# Interface variants of a minibinder against Streptomyces RidA

A loop valine offered a hydrophobic foothold beside a helical face of the target, the Streptomyces enamine deaminase RidA. The binder was an 86-residue minibinder that met this site with two helices. All structures were computed, and the effect of each edit was inferred from the predicted interface rather than measured.

Target sequence: MTGEISRINPDQLHPTPGCHHITVVEAGRTAFLAGQCPLDRCGALVGPGDLDAQIDQVAANAVLALAAVGAEPSRVVRSVIYMVSDDVTDLGAAWRRLTASVIGPAFTTASTLLGVARLSFPGQLIEVDLTAALPG

Starting binder: MSRLERIAEFLKKFIQDYADRQVEVHGENFNREVAEDAYERFVRALKIVKGFLKDAGEDPEEVDEIYEEMKARMKAALEKKLEEAQ

Structure prediction before any mutation:
């Protein structure tokens, strides 16, 4: 089936915290979203020093980006979360807030969460990179 | 269908997926406190989306109508899940 998505956790691998080890997509159109940043429409950072506000802004921005290509969050097949932190507690908090957000289904797929030294906008703490399989 | 109508239709899907997910993630721990928290998080995201749509030049009255409708739909979806859990 064109655009069919399969999410697979082999029994031989460790249990995952809501994501899947493998996501397979049948042939179809694929949308590669640019990294979603916590910016308003004018490009100004929302929530300096406030991770929760930045996550909420990124989630809302992602809703609009996904709507533009007609793909609900469950059509996301790959996600990467970049967070400015070297503290696993912060990374876990970001994961929990994103998975509980309106785009939470985007993180049931093949997902990666990384702590990084810096992101490109001054004061930016979070960035989310999504790839969606478009409906056929 | 207009662009704003298309966005509204996709938001209805987000509402259903989000409500289903709350029950799936919380299981037997899904209760009114969890549902109220989920509602507040949804409304917070929806306020941001509303702001973007108005800033992009969409009709502010239509945007406000969609905003109120989606809040009502989210509340109804979560209340239905609470009834099913009890």
């Amino acid at each position: 089936m064109t655009g069919e998505i399969s999410r697979i956790n082999p029994d031989q691998l460790h249990p995952t915290p809501g994501c899947h080890h493998i996501t397979v997509v049948e042939a179809g159109r694929t949308a590669f979203l640019a990294g979603q940043c916590p910016l308003d429409r004018c490009g100004a950072l929302v929530g300096p020093g406030d991770l929760d506000a930045q996550i909420d802004q990124v989630a809302a921005n992602a809703v609009l980006a996904l709507a533009a290509v007609g793909a609900e969050p469950s059509r996301v097949v790959r996600s990467v979360i970049y967070m400015v932190s070297d503290d696993v507690t912060d990374l876990g908090a970001a994961w929990r807030r994103l998975t509980a957000s309106v785009i939470g289904p985007a993180f049931t797929t093949a997902s990666t969460l990384l702590g990084v030294a810096r992101l490109s906008f001054p004061g930016q703490l979070i960035e989310v990179d999504l790839t969606a399989a478009l409906p056929g | 269908m207009s662009r704003l109508e298309r966005i509204a239709e996709f938001l209805k899907k987000f509402i259903q997926d989000y409500a289903d997910r709350q029950v799936e993630v919380h299981g037997e721990n899904f209760n009114r406190e969890v549902a109220e928290d989920a509602y507040e998080r949804f409304v917070r995201a929806l306020k941001i989306v509303k702001g973007f749509l108005k800033d992009a030049g969409e009709d502010p009255e239509e945007v406000d109508e969609i905003y109120e409708e989606m809040k009502a739909r989210m509340k109804a979806a979560l209340e239905k899940k609470l009834e099913e859990a009890q």

Initially, that valine, target Val102, lay against binder Tyr18, Phe42 and Ala45. Each round edited the parent sequence, meaning the best design up to that point.

## Helix 2 and the target's helical face

In round 1, binding after F52L was predicted to be far better than that of the parent sequence. Leu52 kept the phenylalanine's contacts with target Asp40, Arg41, Asn61 and Leu64 and added Ala60. Binder Val49 and Leu53 gained packing and Asp17 bonded to the backbone of target Ser74, although binder Arg44 lost its salt bridge to target Asp56. The smaller side chain may have let the helix settle closer. F52L was carried forward.

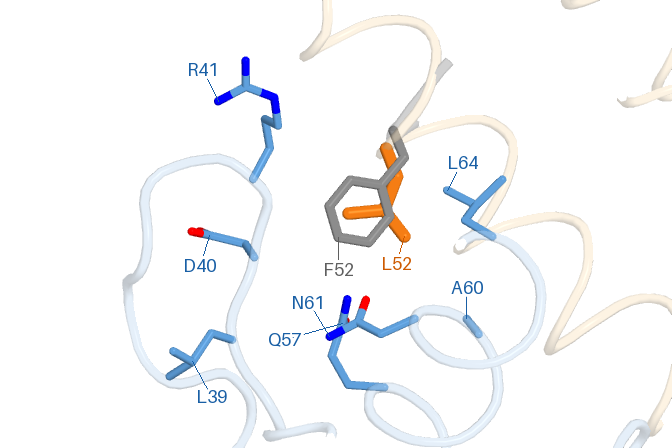
F52L near target Asp40, Arg41, Ala60, Asn61 and Leu64, with the old side chain gray, the new one orange and target residues blue. These views use one predicted model apiece and draw its polar contacts as dashes; the description keeps to bonds found in a majority of the models.

In round 2, the binder with D17R+V49F was predicted to underperform the parent sequence by a wide margin. Binder Asp17 had hydrogen-bonded to target Ser74, and Val49 had rested on target Ala60, Val63 and Leu64. The variant could not be placed reliably, so crowding by the new ring and loss of the serine bonds both remained conjectures.

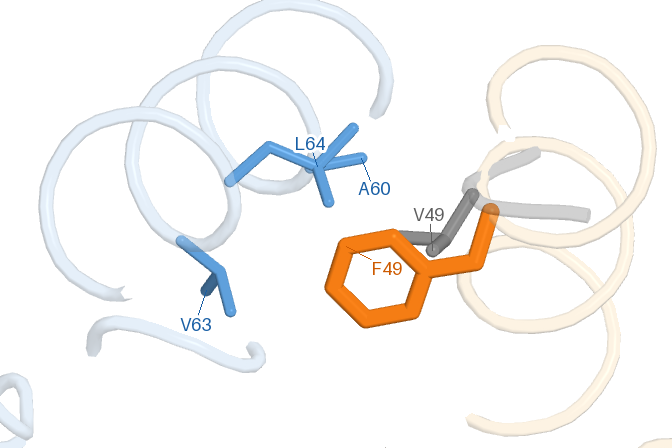
V49F beside target Ala60, Val63 and Leu64.

With R44K+V49Y installed in round 3, the design was expected to prove a far inferior binder. No dependable complex emerged. Lysine preserved the positive charge near target Arg97, making the bulky tyrosine at the valine's hydrophobic contact the likelier cause, though neither edit was tested alone.

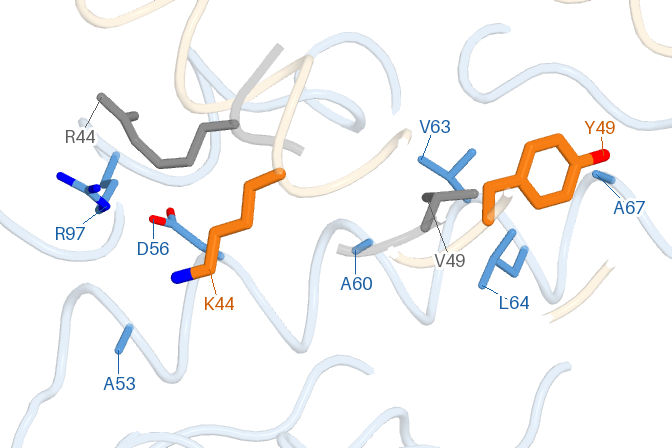
R44K+V49Y with target Asp56, Ala60, Val63, Leu64 and Arg97.

## Hydrophobic contacts along both helices

In round 4, predicted binding after F10S+F14Y was far worse than that of the parent sequence. Binder Phe10 had spanned target Leu66, Ala67 and the Gly70 to Glu72 loop, whereas serine reached only Ala67. Binder Tyr14 retained target Val63 and Pro73, lost Leu66, and gained packing and a backbone hydrogen bond at Val102. Those gains apparently could not offset the lost coverage.

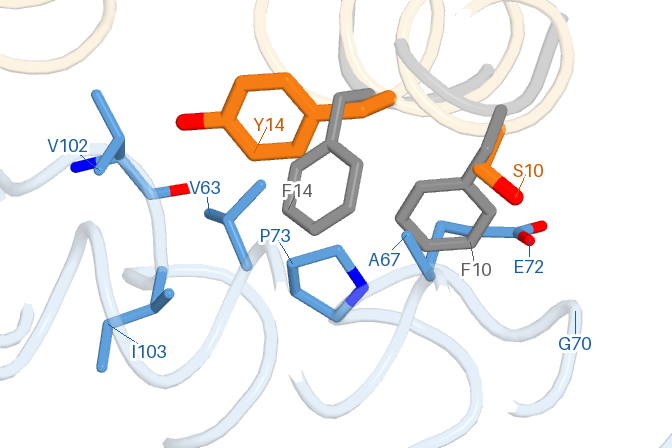
F10S+F14Y among target Val63, Ala67, Pro73 and Val102.

The binder with F14D, in round 5, was computed to underperform the parent sequence. Aspartate still touched target Pro73 but gave up Val63 and Leu66, and binder Asp17 lost its bond to the target's Ser74 backbone. A short, charged side chain probably suited this nonpolar patch poorly, since a carboxylate is costly to strip of water.

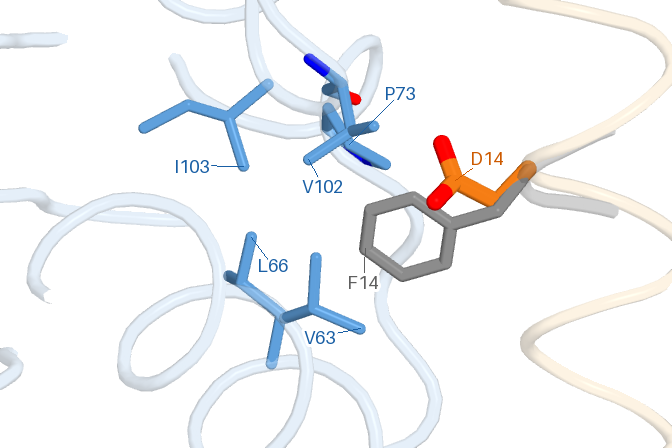
F14D facing target Val63, Leu66 and Pro73.

With V49A+A56Q installed in round 6, the design was expected to be a much weaker binder. Binder Ala56 had only grazed target Arg41, while Val49 had sat against the target helix. Alanine may have left a gap at position 49, but the variant's placement was uncertain and the glutamine could also have contributed.

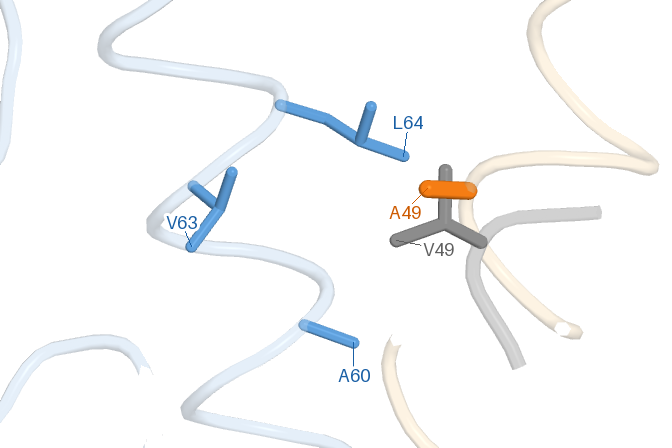
V49A opposite target Ala60, Val63 and Leu64.

In round 7, modelled binding after Y18L+R44W fell far below that of the parent sequence. Binder Tyr18 had covered target Ser101 and Val102, and Arg44 had lain near the like charge of target Arg97. No credible binding mode remained to show whether losing the tyrosine or adding the large tryptophan mattered more.

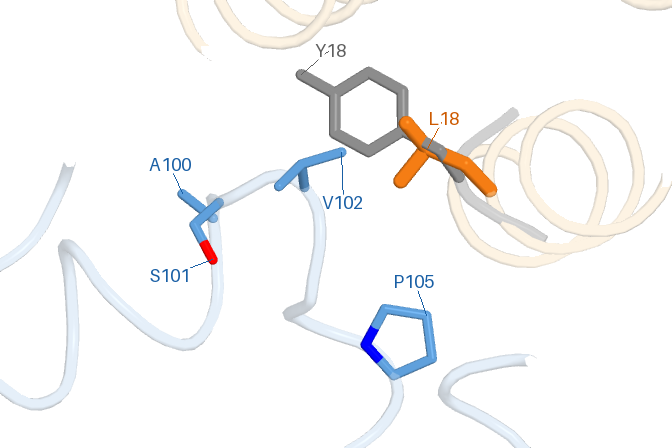
Y18L alongside target Ala100, Ser101, Val102 and Pro105.

## Helix 1 and the target's loops

In round 8, the binder with K13R+R21Y was predicted to outbind the parent sequence by a large margin. Where binder Lys13 had simply leaned on target Glu72, arginine formed a salt bridge with it and a hydrogen bond to the Gly70 backbone. Binder Tyr21 preserved the earlier bond to the target's Thr99 backbone and the packing against Gly104 and Pro105, and it also reached Thr108. Either edit could have driven the gain, and both were carried forward.

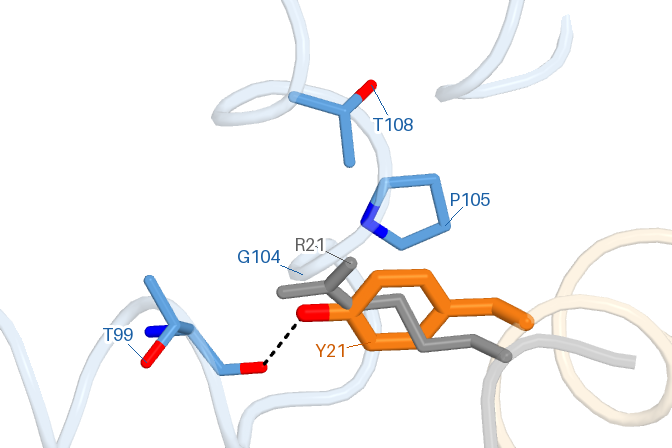
R21Y with target Thr99, Gly104, Pro105 and Thr108.

With Y21I+A56W installed in round 9, the design was expected to prove far inferior to its parent sequence. The complex was too uncertain to interpret. Isoleucine lacked the hydroxyl to bond with target Thr99, and tryptophan might have crowded target Arg41, but both explanations rested on chemistry alone.

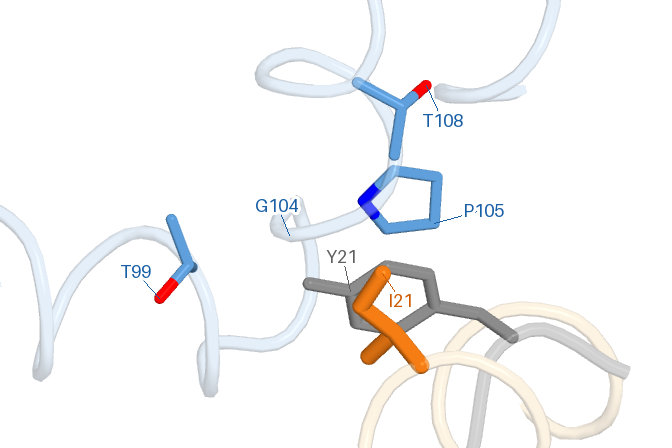
Y21I near target Thr99, Gly104, Pro105 and Thr108.

In round 10, binding after Y21R+R44S was computed to be far worse than that of the parent sequence. Of the tyrosine's target partners, the restored Arg21 kept only Pro105. Binder Ser44 made no lasting contact, and Asp17 lost part of its hold on target Glu72 and Ser74. Any relief of repulsion from target Arg97 seemed too small to compensate.

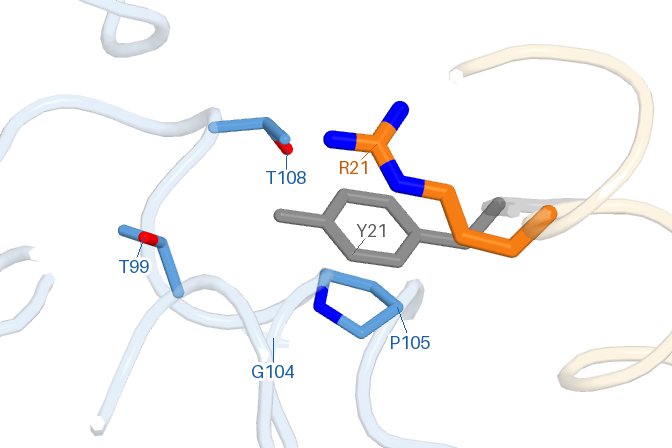
Y21R beside target Thr99, Gly104, Pro105 and Thr108.

The binder with F10Q+Y21R, in round 11, was predicted to fall far short of the parent sequence. Gln10 kept target Ala67 and Gly70 but lost Leu66, Ala71 and Glu72, while Arg21 again met only Pro105. Binder Arg13 also lost its bond to target Gly70. This suggested that broad aromatic faces suited these loops better than flexible polar chains, without separating the two positions.

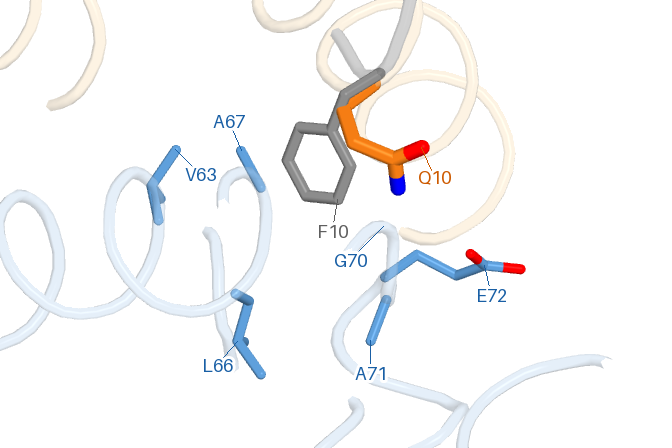
F10Q against target Leu66, Ala67, Gly70, Ala71 and Glu72.

With F14L+V25Q installed in round 12, the design was expected to prove a superior binder. Leu14 held target Val63 and Pro73 but released Val102, which Phe14 had touched in this parent sequence. Gln25 brushed target Thr108, where valine had had no stable partner. Binder Tyr18 gained packing on target Ser101 and a hydrogen bond to the Ala100 backbone, so the benefit may have been indirect. Both edits were carried forward.

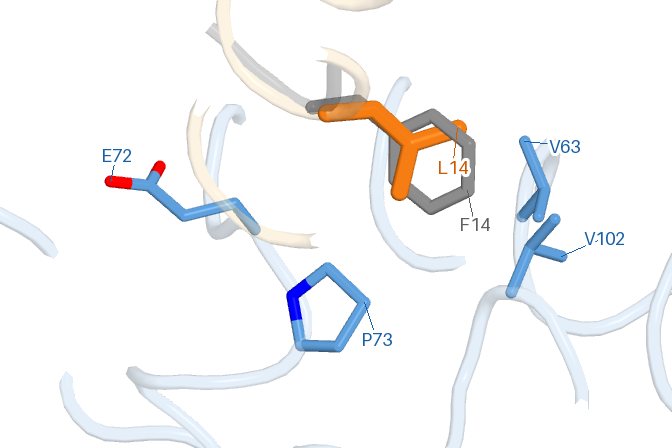
F14L among target Val63, Glu72, Pro73 and Val102.

## The polar rim and adjoining packing

In round 13, predicted binding after V49I+L52Q was on par with that of the parent sequence, which was retained. Ile49 met the same target residues as valine. Gln52 gave up target Ala60 but hydrogen-bonded to Asn61 and the Arg41 backbone. Binder Arg44 regained its salt bridge to target Asp56, while Leu53 left target Leu64. Polar gains may have balanced the lost packing.

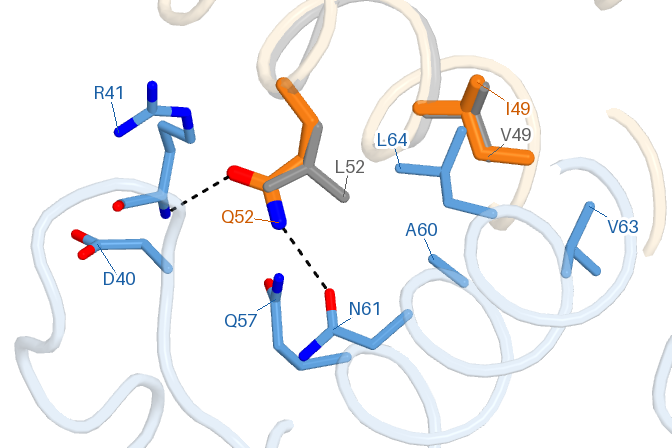
V49I+L52Q with target Arg41, Ala60, Asn61, Val63 and Leu64.

In round 14, the binder with I48P was predicted to underperform the parent sequence severely. Ile48 had lain across target Asp56, Gln57 and Ala60, and proline kept only Ala60. Lacking a backbone amide hydrogen, proline probably also disturbed the binder's second helix.

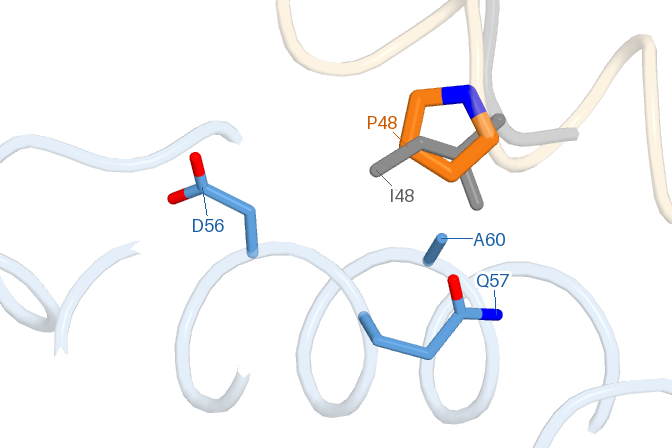
I48P facing target Asp56, Gln57 and Ala60.

With D17Q+A56D installed in round 15, the design was expected to be an equivalent binder and was not adopted. Gln17 kept the hydrogen bonds to target Ser74, removed the like-charge pairing with Glu72 and reached Pro105. Binder Asp56 formed a salt bridge with target Arg41. These gains were perhaps cancelled as binder Arg13, Tyr21 and Leu52 lost contact with target Gly70, Thr108 and Ala60, respectively.

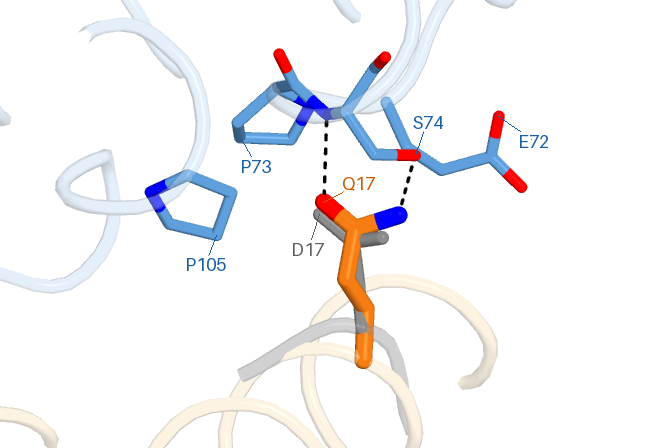
D17Q near target Glu72, Pro73, Ser74 and Pro105.

In round 16, modelled binding after Y21L+R41Y was worse than that of the parent sequence. Binder Tyr41 replaced a positive charge near target Arg97 with hydrogen bonds and packing at target Asp56 and Arg97. Leu21 stayed against target Gly104 and Pro105 but lost Thr108 and the backbone bonds to Thr99 and Gly104. Losing Tyr21 plausibly outweighed the new contacts, although the edits were not tested separately.

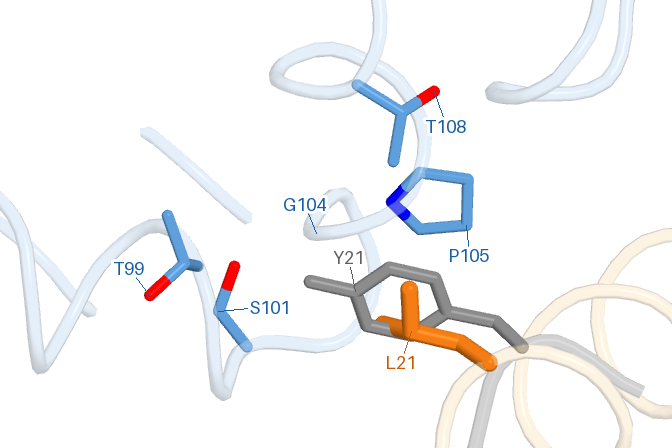
Y21L alongside target Thr99, Gly104, Pro105 and Thr108.

The binder with L52N, in round 17, was predicted to match the parent sequence, which stayed in place. Asparagine kept only target Leu64 among the leucine's packing partners but hydrogen-bonded to Asn61. Together with rounds 1 and 13, this suggested that avoiding a bulky ring mattered more here than hydrophobicity.

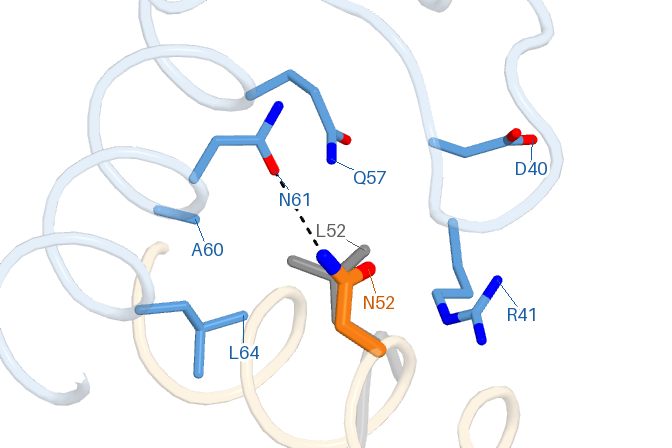
L52N amid target Asp40, Arg41, Ala60, Asn61 and Leu64.

With D17E installed in round 18, the design was expected to bind about as well as the parent sequence, and the edit was not kept. Glutamate preserved the bonds to target Ser74 and reached Pro105, while binder Arg13 and Tyr21 lost target Gly70 and Thr108, respectively. Bonding to the serine appeared possible with either side-chain length.

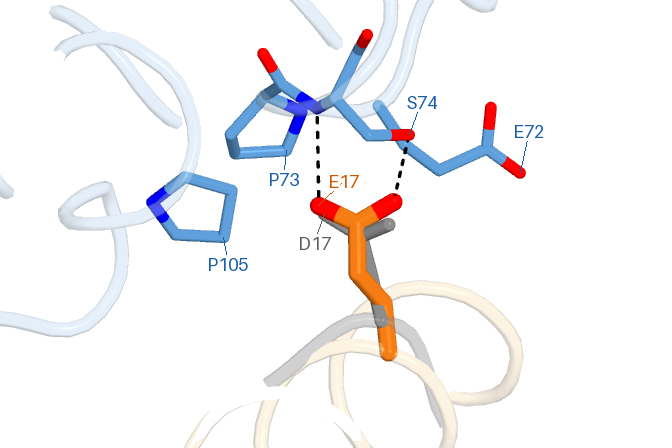
D17E beside target Glu72, Pro73, Ser74 and Pro105.

## The interface as a whole

The best design came from round 12 and carried K13R+F14L+R21Y+V25Q+F52L. It was predicted to bind far better than the starting binder, and its interface was modelled with confidence.

Final binder: MSRLERIAEFLKRLIQDYADYQVEQHGENFNREVAEDAYERFVRALKIVKGLLKDAGEDPEEVDEIYEEMKARMKAALEKKLEEAQ

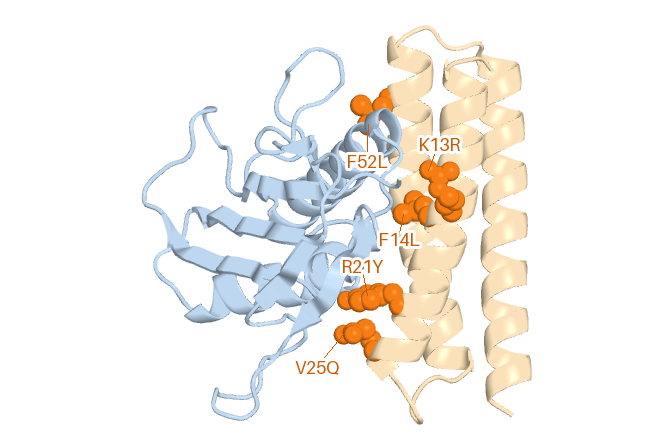
The final complex, with the target pale blue, the binder pale orange and the side chains that differ from the start as orange spheres.

On binder helix 1, the predictions favored Phe10 across the target's Leu66 to Glu72 stretch and a hydrophobic residue such as Leu14 against target Val63 and Pro73. They also favored tyrosines at 18 and 21, which combined packing with backbone hydrogen bonds around target Val102 and Pro105. Binder Arg13 complemented target Glu72, and position 17 accepted aspartate, glutamate or glutamine as a partner for target Ser74. Most of these preferences came from paired edits.

On binder helix 2, the predictions favored Ile48 and a branched aliphatic residue, valine or isoleucine, at 49, both seated around target Ala60. Position 52 suited a medium-sized side chain, either leucine or an amide able to bond with target Asn61. Binder Phe42 and Ala45 covered target Val102 but were never varied.

The single edits that the predictions disfavored were aspartate at 14 and proline at 48, and phenylalanine at 52 ranked far below leucine. Paired edits also argued against aromatic residues or alanine at 49, polar residues at 10, and replacing either tyrosine.